A nanobody against an alphaproteobacterial glutaredoxin

The target is a glutaredoxin from Alphaproteobacteria: MPEIEIYTQRGCPFCVRAVALLESKKVPFKEINAPRGTQEREDAIRRSGGSTTVPQVFVGDRCLGGCDDLMSLERQGKLDAALGLGEN

The starting binder is a 119-residue nanobody: QVQLVESGGGLVQAGGTLKLSCAASGSTSGIRYQAWYRQAPGKQRELVASIDIDGEIYYADSVKGRFTISKDNAENTLYLRMNSLKPEDTAVYYCKAIVKGRRGGPEYWGQGTQVTVSS

The predicted pose of the binder on its target:
């Protein structure tokens, strides 16, 4: 059961959209406040392999990417599997 | 596989100016995020300023309006111009880079350069 984490910041419309998508999946996840200048933001940059923006979503050590990446996975019908959901 | 070398530190009177440089060498094309940190005696290392690949800049509140981070991509050099220096700015200043990677981007640190501000 890998942990789902999302790095966000206040005033971030993409973060709001990504959080809403995760909430719609009814999965437990941890939201980590990561404004610029925090260790949490540098952790997101390092863990994502160099993406400097938020949101960044992780399942365990696997980076799913930012808002656009999540939306793309959802459009492809692949987000549930990536989150560890579903029946299979 | 990135080396970072800081220079430009020294002794300066309060109110003075210094410009720090951090020369990057090696596989520099993958650098995504660069920062200046400092560590005063007996304190934890703290972030002073950062600049990312998109040019977004952060300054710690303690240095806003006095310090300017910049970079020269042609010279692979990160700069920190420090104006209106105070004794509280006395520290070893370190350069940091985070490089693009697949499962986590490696980070690199320079050796540090001493800045001492006398009253």
């Amino acid at each position: 059961m890998p942990e789902i984490e999302i790095y966000t910041q206040r005033g971030c419309p993409f973060c709001v959209r990504a959080v809403a998508l995760l909430e719609s999946k009814k999965v437990p996840f941890k939201e980590i406040n990561a404004p610029r200048g925090t260790q949490e933001r540098e952790d997101a940059i390092r863990r994502s392999g160099g993406s400097t923006t938020v949101p960044q979503v992780f399942v365990g050590d696997r980076c799913l990417g930012g808002c656009d990446d999540l939306m793309s996975l959802e459009r492809q019908g692949k987000l549930d599997a990536a989150l560890g959901l579903g029946e299979n | 596989q990135v080396q970072l070398v800081e220079s430009g530190g020294g002794l300066v009177q309060a109110g003075g100016t210094l410009k720090l440089s951090c020369a990057a060498s090696g596989s520099t094309s993958g650098i995504r995020y660069q920062a200046w940190y400092r560590q005063a005696p007996g304190k934890q290392r703290e972030l002073v300023a950062s600049i990312d690949i998109d040019g977004e800049i952060y300054y710690a509140d303690s240095v806003k309006g006095r310090f300017t981070i910049s970079k020269d991509n042609a010279e692979n050099t990160l700069y920190l111009r420090m104006n209106s220096l105070k004794p509280e700015d006395t520290a070893v200043y370190y350069c940091k880079a985070i490089v693009k990677g697949r499962r986590g981007g490696p980070e690199y640190w320079g050796q540090g350069t001493q800045v001492t501000v006398s009253s």

All structures are computed models, and all binding effects are predicted from them rather than measured. Numbering runs sequentially along each chain, not by an antibody scheme, and residues belong to the binder unless marked as the target's.

In the starting design, Y33 and Y37 hydrogen-bond to E42 on a target helix, and K96 forms a salt bridge with it. Y33 and I98 rest against target I45. In CDR2, D52 pairs with target R36 and hydrogen-bonds to target T52, while E56, Y58 and framework L47 cover the target's R36–G37 loop. R32, G101 and G105 hydrogen-bond to the backbones of target G50, G49 and R46, respectively.

The first candidate, D52->N + I98->L, is predicted to bind far less tightly than its parent, the starting design. No reliable pose emerges. Asparagine lacks the charge that pairs with target R36, and leucine reshapes the CDR3 contact with target I45, so either substitution could be responsible.

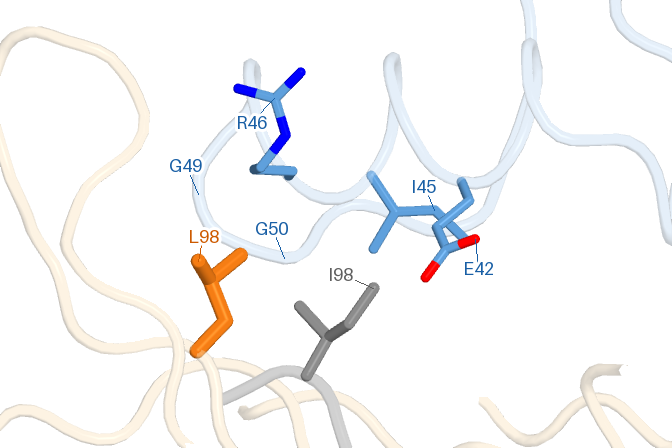
I98->L near target E42, I45, R46, G49 and G50, with the old side chain gray, the new one orange and target residues blue. In every panel, a dashed line is a polar contact in that particular model; the text follows the consensus of the predictions, so the two can differ.

Predicted status of E56->P + G101->R + R102->Y: affinity greatly diminished versus the parent. The binder's placement becomes uncertain. Before the change, E56 lies against target R36, G101 bonds to target G49, and R102 has no lasting partner. Adding a proline and removing a glycine may restrict both loops.

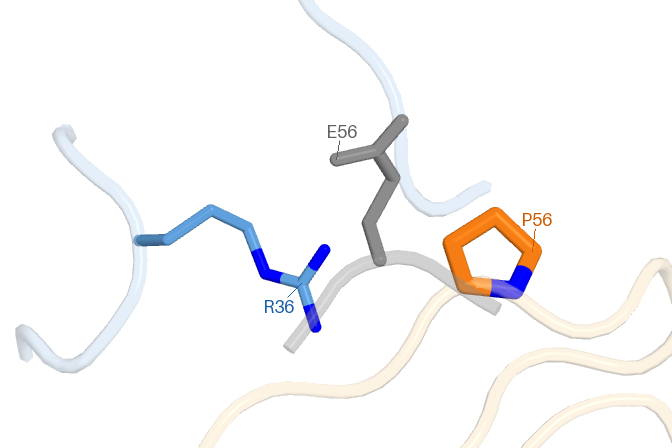
E56->P beside target R36.

Against the parent, the E56->G variant wins on predicted affinity. Glutamate lies against target R36, whereas glycine only grazes it, so the contacts do not explain the gain; extra freedom in CDR2 is one possibility. This candidate becomes the parent.

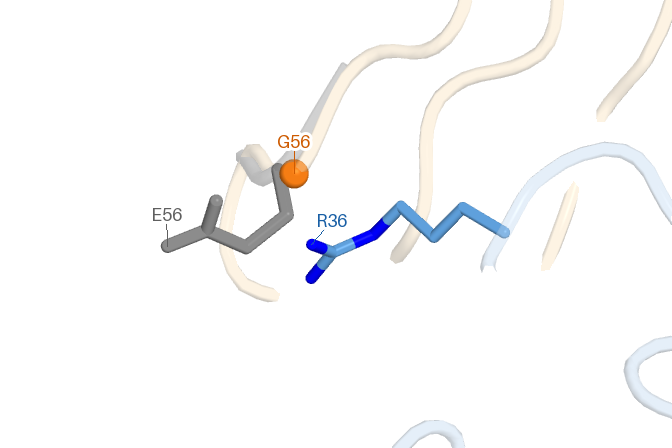
E56->G beside target R36.

Predicted affinity class for D54->R + G101->L: compromised. D54 in CDR2 skims target T52 and G101 bonds to target G49, but neither replacement keeps a partner. Y33 gains contact with target T52, and L47 moves from target G37 to E42. R32 loses its bond to target G50 and D52 its salt bridge to target R36, which may outweigh the gains here.

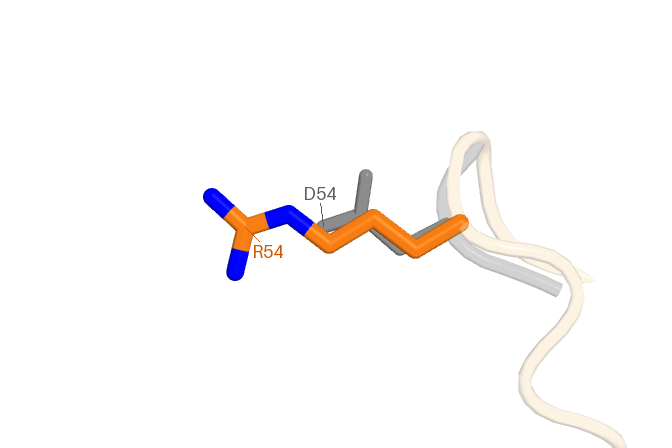
D54->R, with the old binder laid onto the new pose and no target residue close enough to draw.

The complex with the D54->R + G101->L + R102->E variant is predicted to be less tight than the parent's. None of the new side chains holds the target. S50 gains a hydrogen bond to target R36, but R32 lets go of target G50, and the bond to target G49 is again missing. Adding E102 does not rescue the pair.

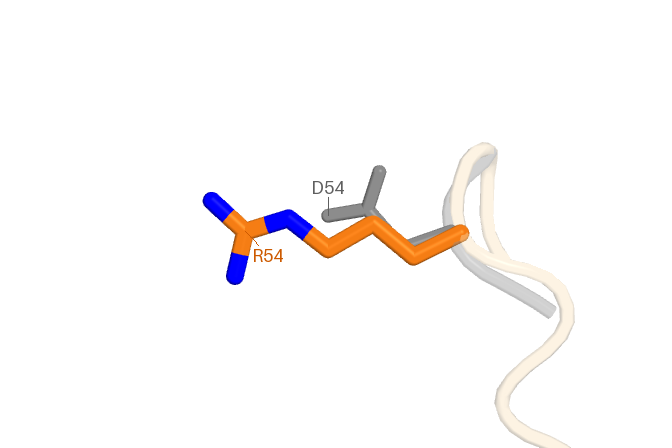
D54->R, with the old binder overlaid on the new pose and no target residue in drawing range.

Predicted status of Q34->M + P106->R: affinity improved over the parent. Neither position, in CDR1 and CDR3 respectively, steadily touches the target before or after. E107 now lies against target R46, suggesting an indirect effect on loop shape that cannot be assigned to either substitution. Both are carried forward.

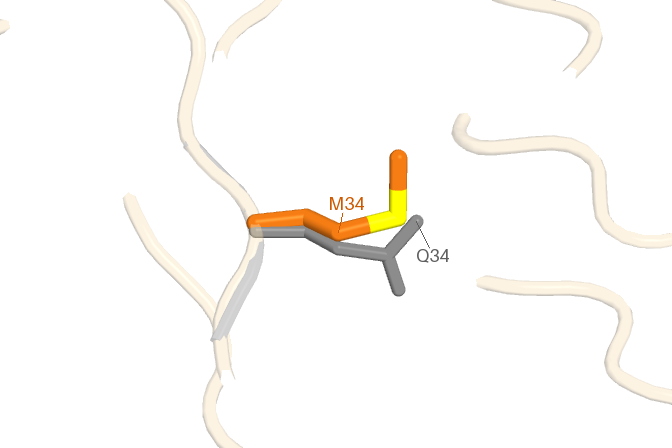
Q34->M, with no target residue close enough to draw.

Against the parent, I98->L + G105->R loses heavily on predicted affinity. The model finds no dependable pose. Leucine branches differently from the isoleucine that meets target I45, and arginine may crowd the place where G105 bonds to the backbone of target R46.

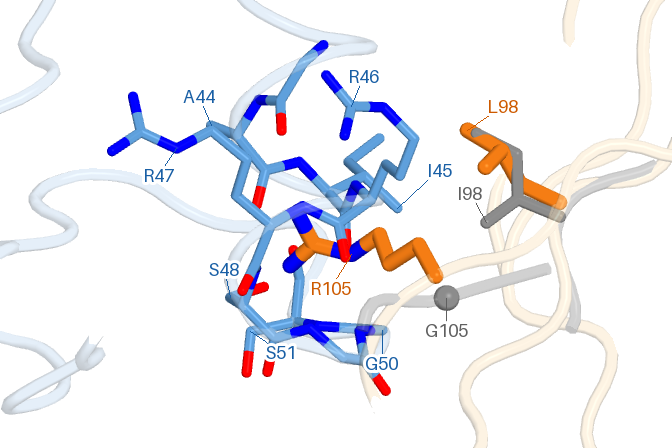
G105->R and I98->L laid onto the parent's pose, with target D43 through S51.

Predicted affinity class for I53->Y + G101->R: severely compromised. In CDR2, tyrosine turns a glancing contact with target T52 into a fuller one, and I98 reaches target R46. However, R101 only brushes target G49, without glycine's backbone bond, and R32 loses its bond to target G50. The added packing apparently fails to compensate.

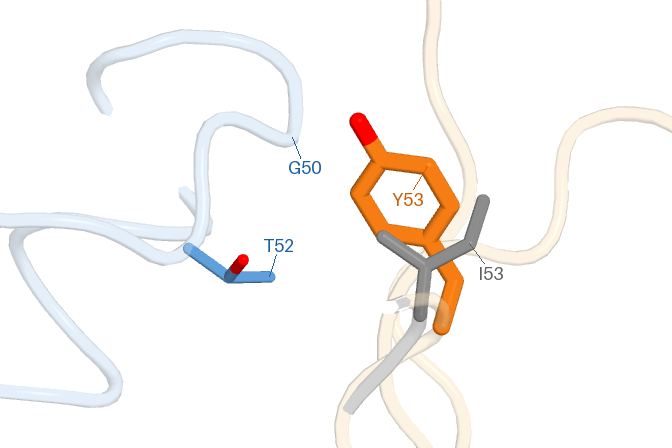
I53->Y with target G50 and T52.

The K96->E variant is predicted to bind far less tightly than the parent. No trustworthy pose remains. Lysine at the base of CDR3 forms a salt bridge with target E42, and glutamate would set one negative charge against another. This single substitution suggests that the charge pair anchors the interface.

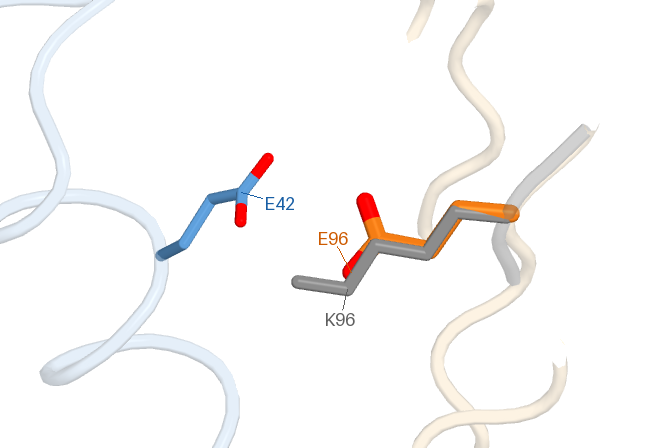
K96->E laid onto the parent's pose, with target E42.

Predicted status of Y58->P + I98->N: affinity sharply diminished. The binder has no convincing placement. Proline removes the ring covering target R36 and G37, while asparagine brings a polar group to hydrophobic target I45. Either loss of packing could matter.

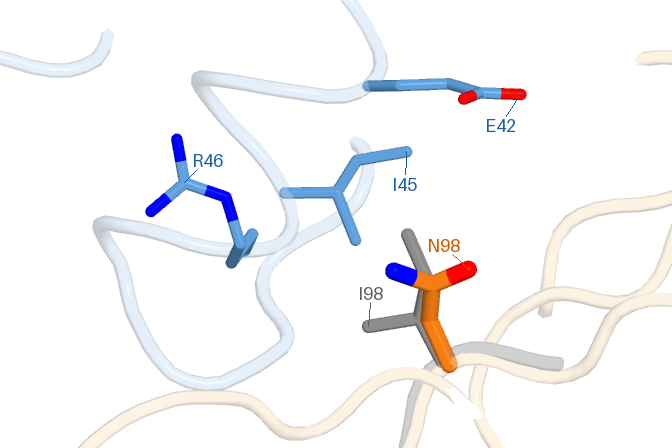
I98->N laid onto the parent's pose, with target E42, I45 and R46.

Against the parent, R32->H + G104->T + G105->S loses by a wide margin on predicted affinity. Local contacts explain little: H32 keeps the bond to target G50, T104 still grazes target R46 and G49, and S105 keeps the backbone bond to target R46 while adding contact with target G49. The cost may lie at E107, which loses its packing and salt bridge with target R46.

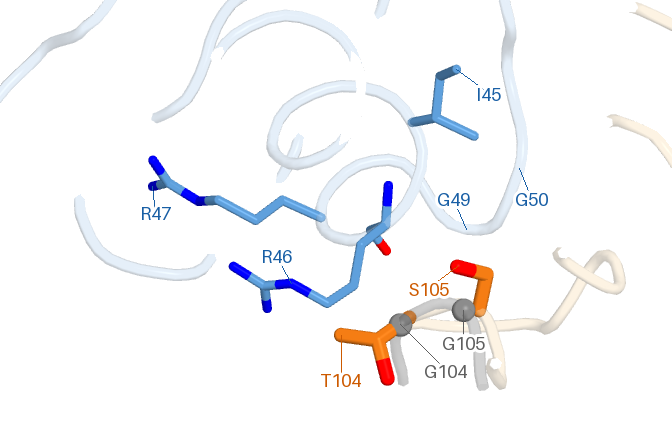
G105->S and G104->T with target I45, R46, R47, G49 and G50.

Predicted affinity class for D54->R + Y58->W + G101->L: improved. Tryptophan covers target R36 and G37 as tyrosine does, while R54 and L101 have no lasting partners. The pose shifts, bringing Y33 onto target T52, L47 onto target E42 and S50 into a hydrogen bond with target R36. The bonds to target G49 and G50, the D52 salt bridge and the I98 contact with target I45 are lost.

Since D54->R + G101->L fares worse on its own, the broader ring, a good surface for an arginine, plausibly makes the difference. That earlier candidate also lacks M34 and R106, however, so tryptophan's effect is not isolated. All three substitutions enter the parent.

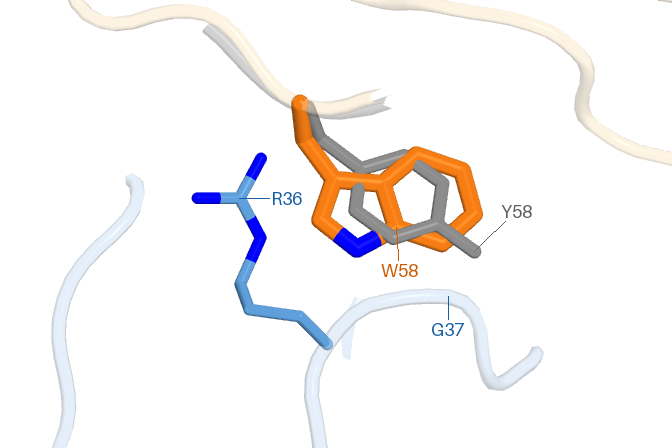
Y58->W with target R36 and G37, the old binder laid onto the new pose.

The complex with the I98->E variant is predicted to be far weaker than the parent's. Its pose is unresolved. In the parent, I98 now lies against target R46, which might seem to invite an acid. Glutamate probably sacrifices nonpolar packing, though, and puts negative charge near target E42.

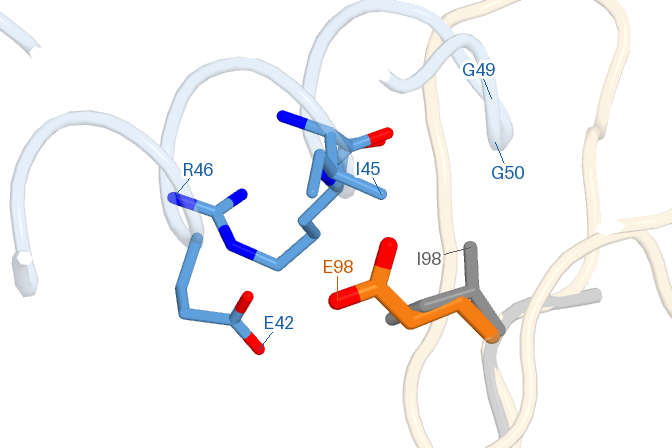
I98->E laid onto the parent's pose, with target E42, I45, R46, G49 and G50.

Predicted status of G104->R: affinity greatly diminished. This CDR3 glycine skims target R46 through G49, and arginine brings a positive charge close to target R46, a likely repulsion. The pose shifts. D52 regains its salt bridge, R54 meets target T53 and W58 bonds to the backbone of target R36, but the recently gained Y33, L47 and S50 contacts disappear.

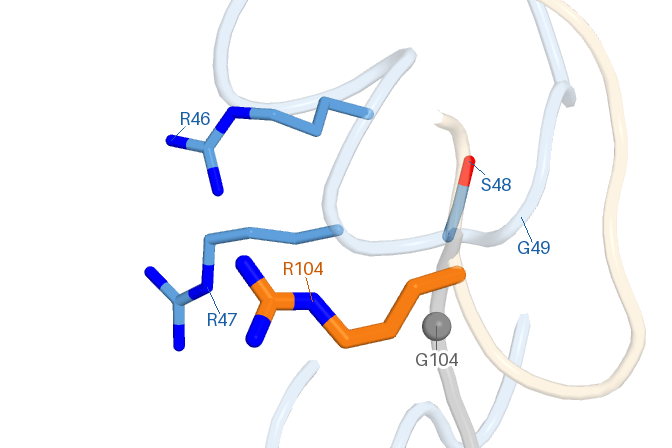
G104->R with target R46, R47, S48 and G49.

Against the parent, R32->Y loses on predicted affinity. Where the CDR1 arginine simply rests on target G50, tyrosine hydrogen-bonds to the backbones of target I45, R46, G49 and G50, and K100 gains a bond to target G49. Yet Y37 and L47 no longer pack against target E42, so the richer local network may come at the expense of a more valuable site.

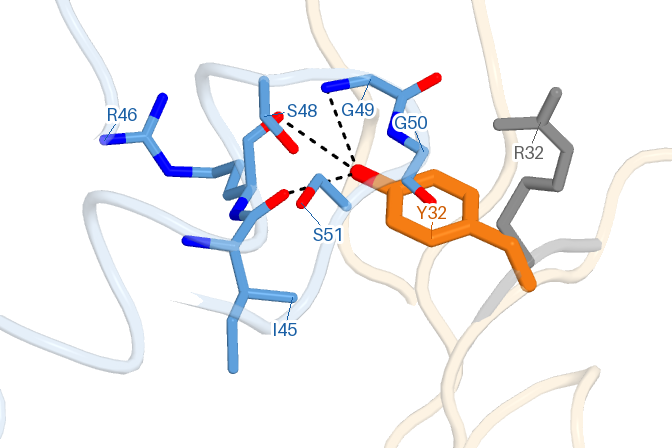
R32->Y with target I45, R46, S48, G49, G50 and S51.

Predicted affinity class for I98->D: severely compromised. No reliable pose is found. Aspartate is short and charged, and like glutamate it seems unable to replace the nonpolar surface that isoleucine offers target R46.

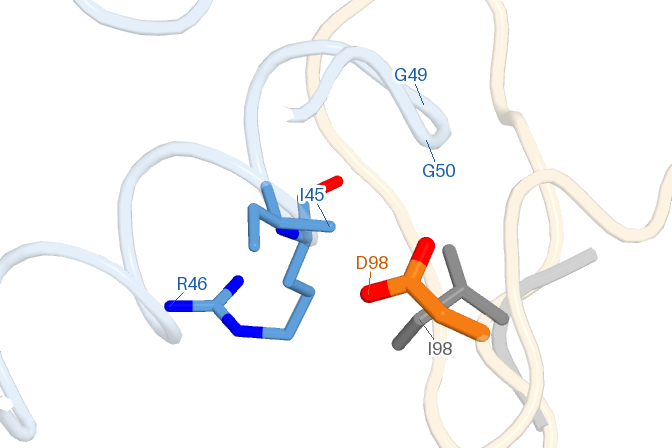
I98->D laid onto the parent's pose, with target I45, R46, G49 and G50.

The Y33->G variant is expected to bind far less tightly than the parent. The model cannot place it with confidence. Glycine removes both a hydroxyl bonded to target E42 and a ring spanning target E42, I45 and T52, probably hollowing out the centre of the interface.

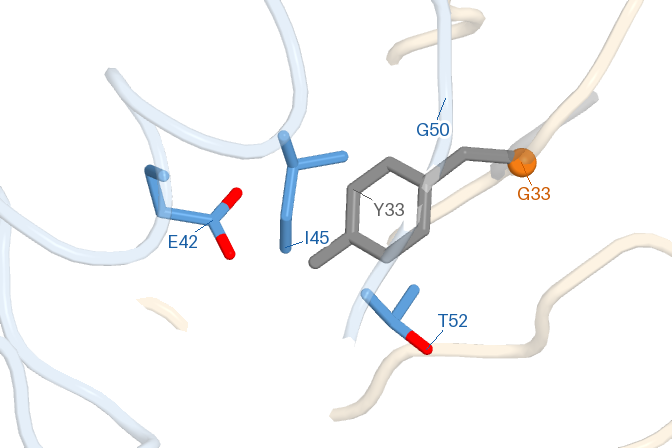
Y33->G laid onto the parent's pose, with target E42, I45, G50 and T52.

Predicted status of R103->T: affinity roughly retained. This CDR3 arginine touches target R62 despite their like charges, whereas threonine touches target D61. Relief from repulsion may offset the lost packing, or the site may matter little. The parent is kept.

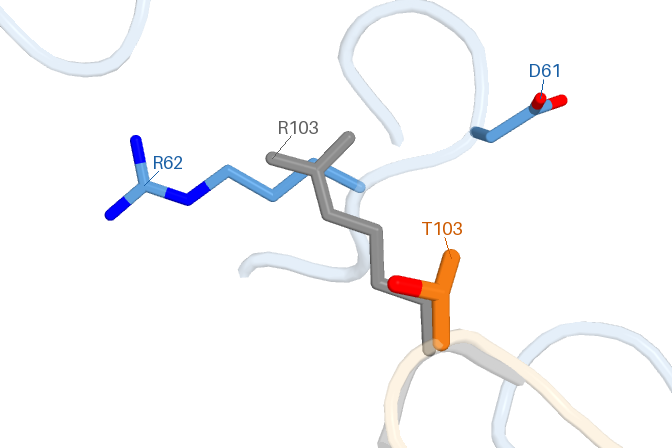
R103->T with target D61 and R62.

The best design carries Q34->M + D54->R + E56->G + Y58->W + G101->L + P106->R. It has a confidently modelled interface and is predicted to bind far better than the start: QVQLVESGGGLVQAGGTLKLSCAASGSTSGIRYMAWYRQAPGKQRELVASIDIRGGIWYADSVKGRFTISKDNAENTLYLRMNSLKPEDTAVYYCKAIVKLRRGGREYWGQGTQVTVSS

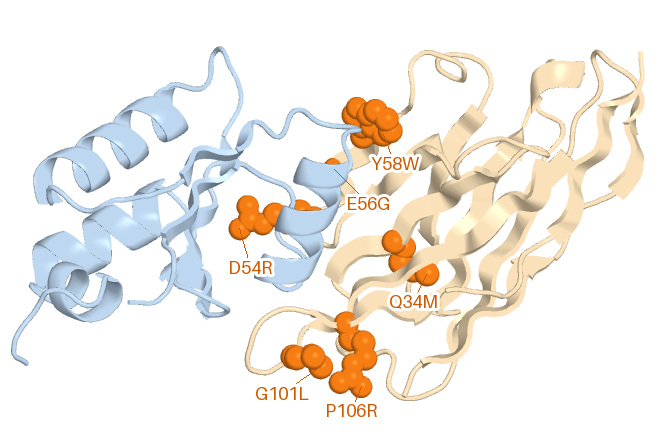
The final complex, with the target pale blue, the binder pale orange and side chains that differ from the start as orange spheres.

The predictions favor a binder built around target E42, with a positive charge at 96, tyrosine at 33, and Y37 and L47 packed alongside. They favor isoleucine at 98, near target I45 and R46; acids fare badly there, while leucine and asparagine appear only in losing combinations. At the target's R36–G37 loop, the favored arrangement has a broad aromatic ring at 58, glycine at 56 and a hydrogen bond from S50, with D52 bonding to target T52 nearby. M34 and R106 help as a pair, apparently indirectly.

Beside target R46, the predictions favor keeping glycines at 104 and 105 and the contact from E107. They disfavor acids at 96 or 98, arginine at 104, and extra hydrogen bonds that come with looser packing around target E42.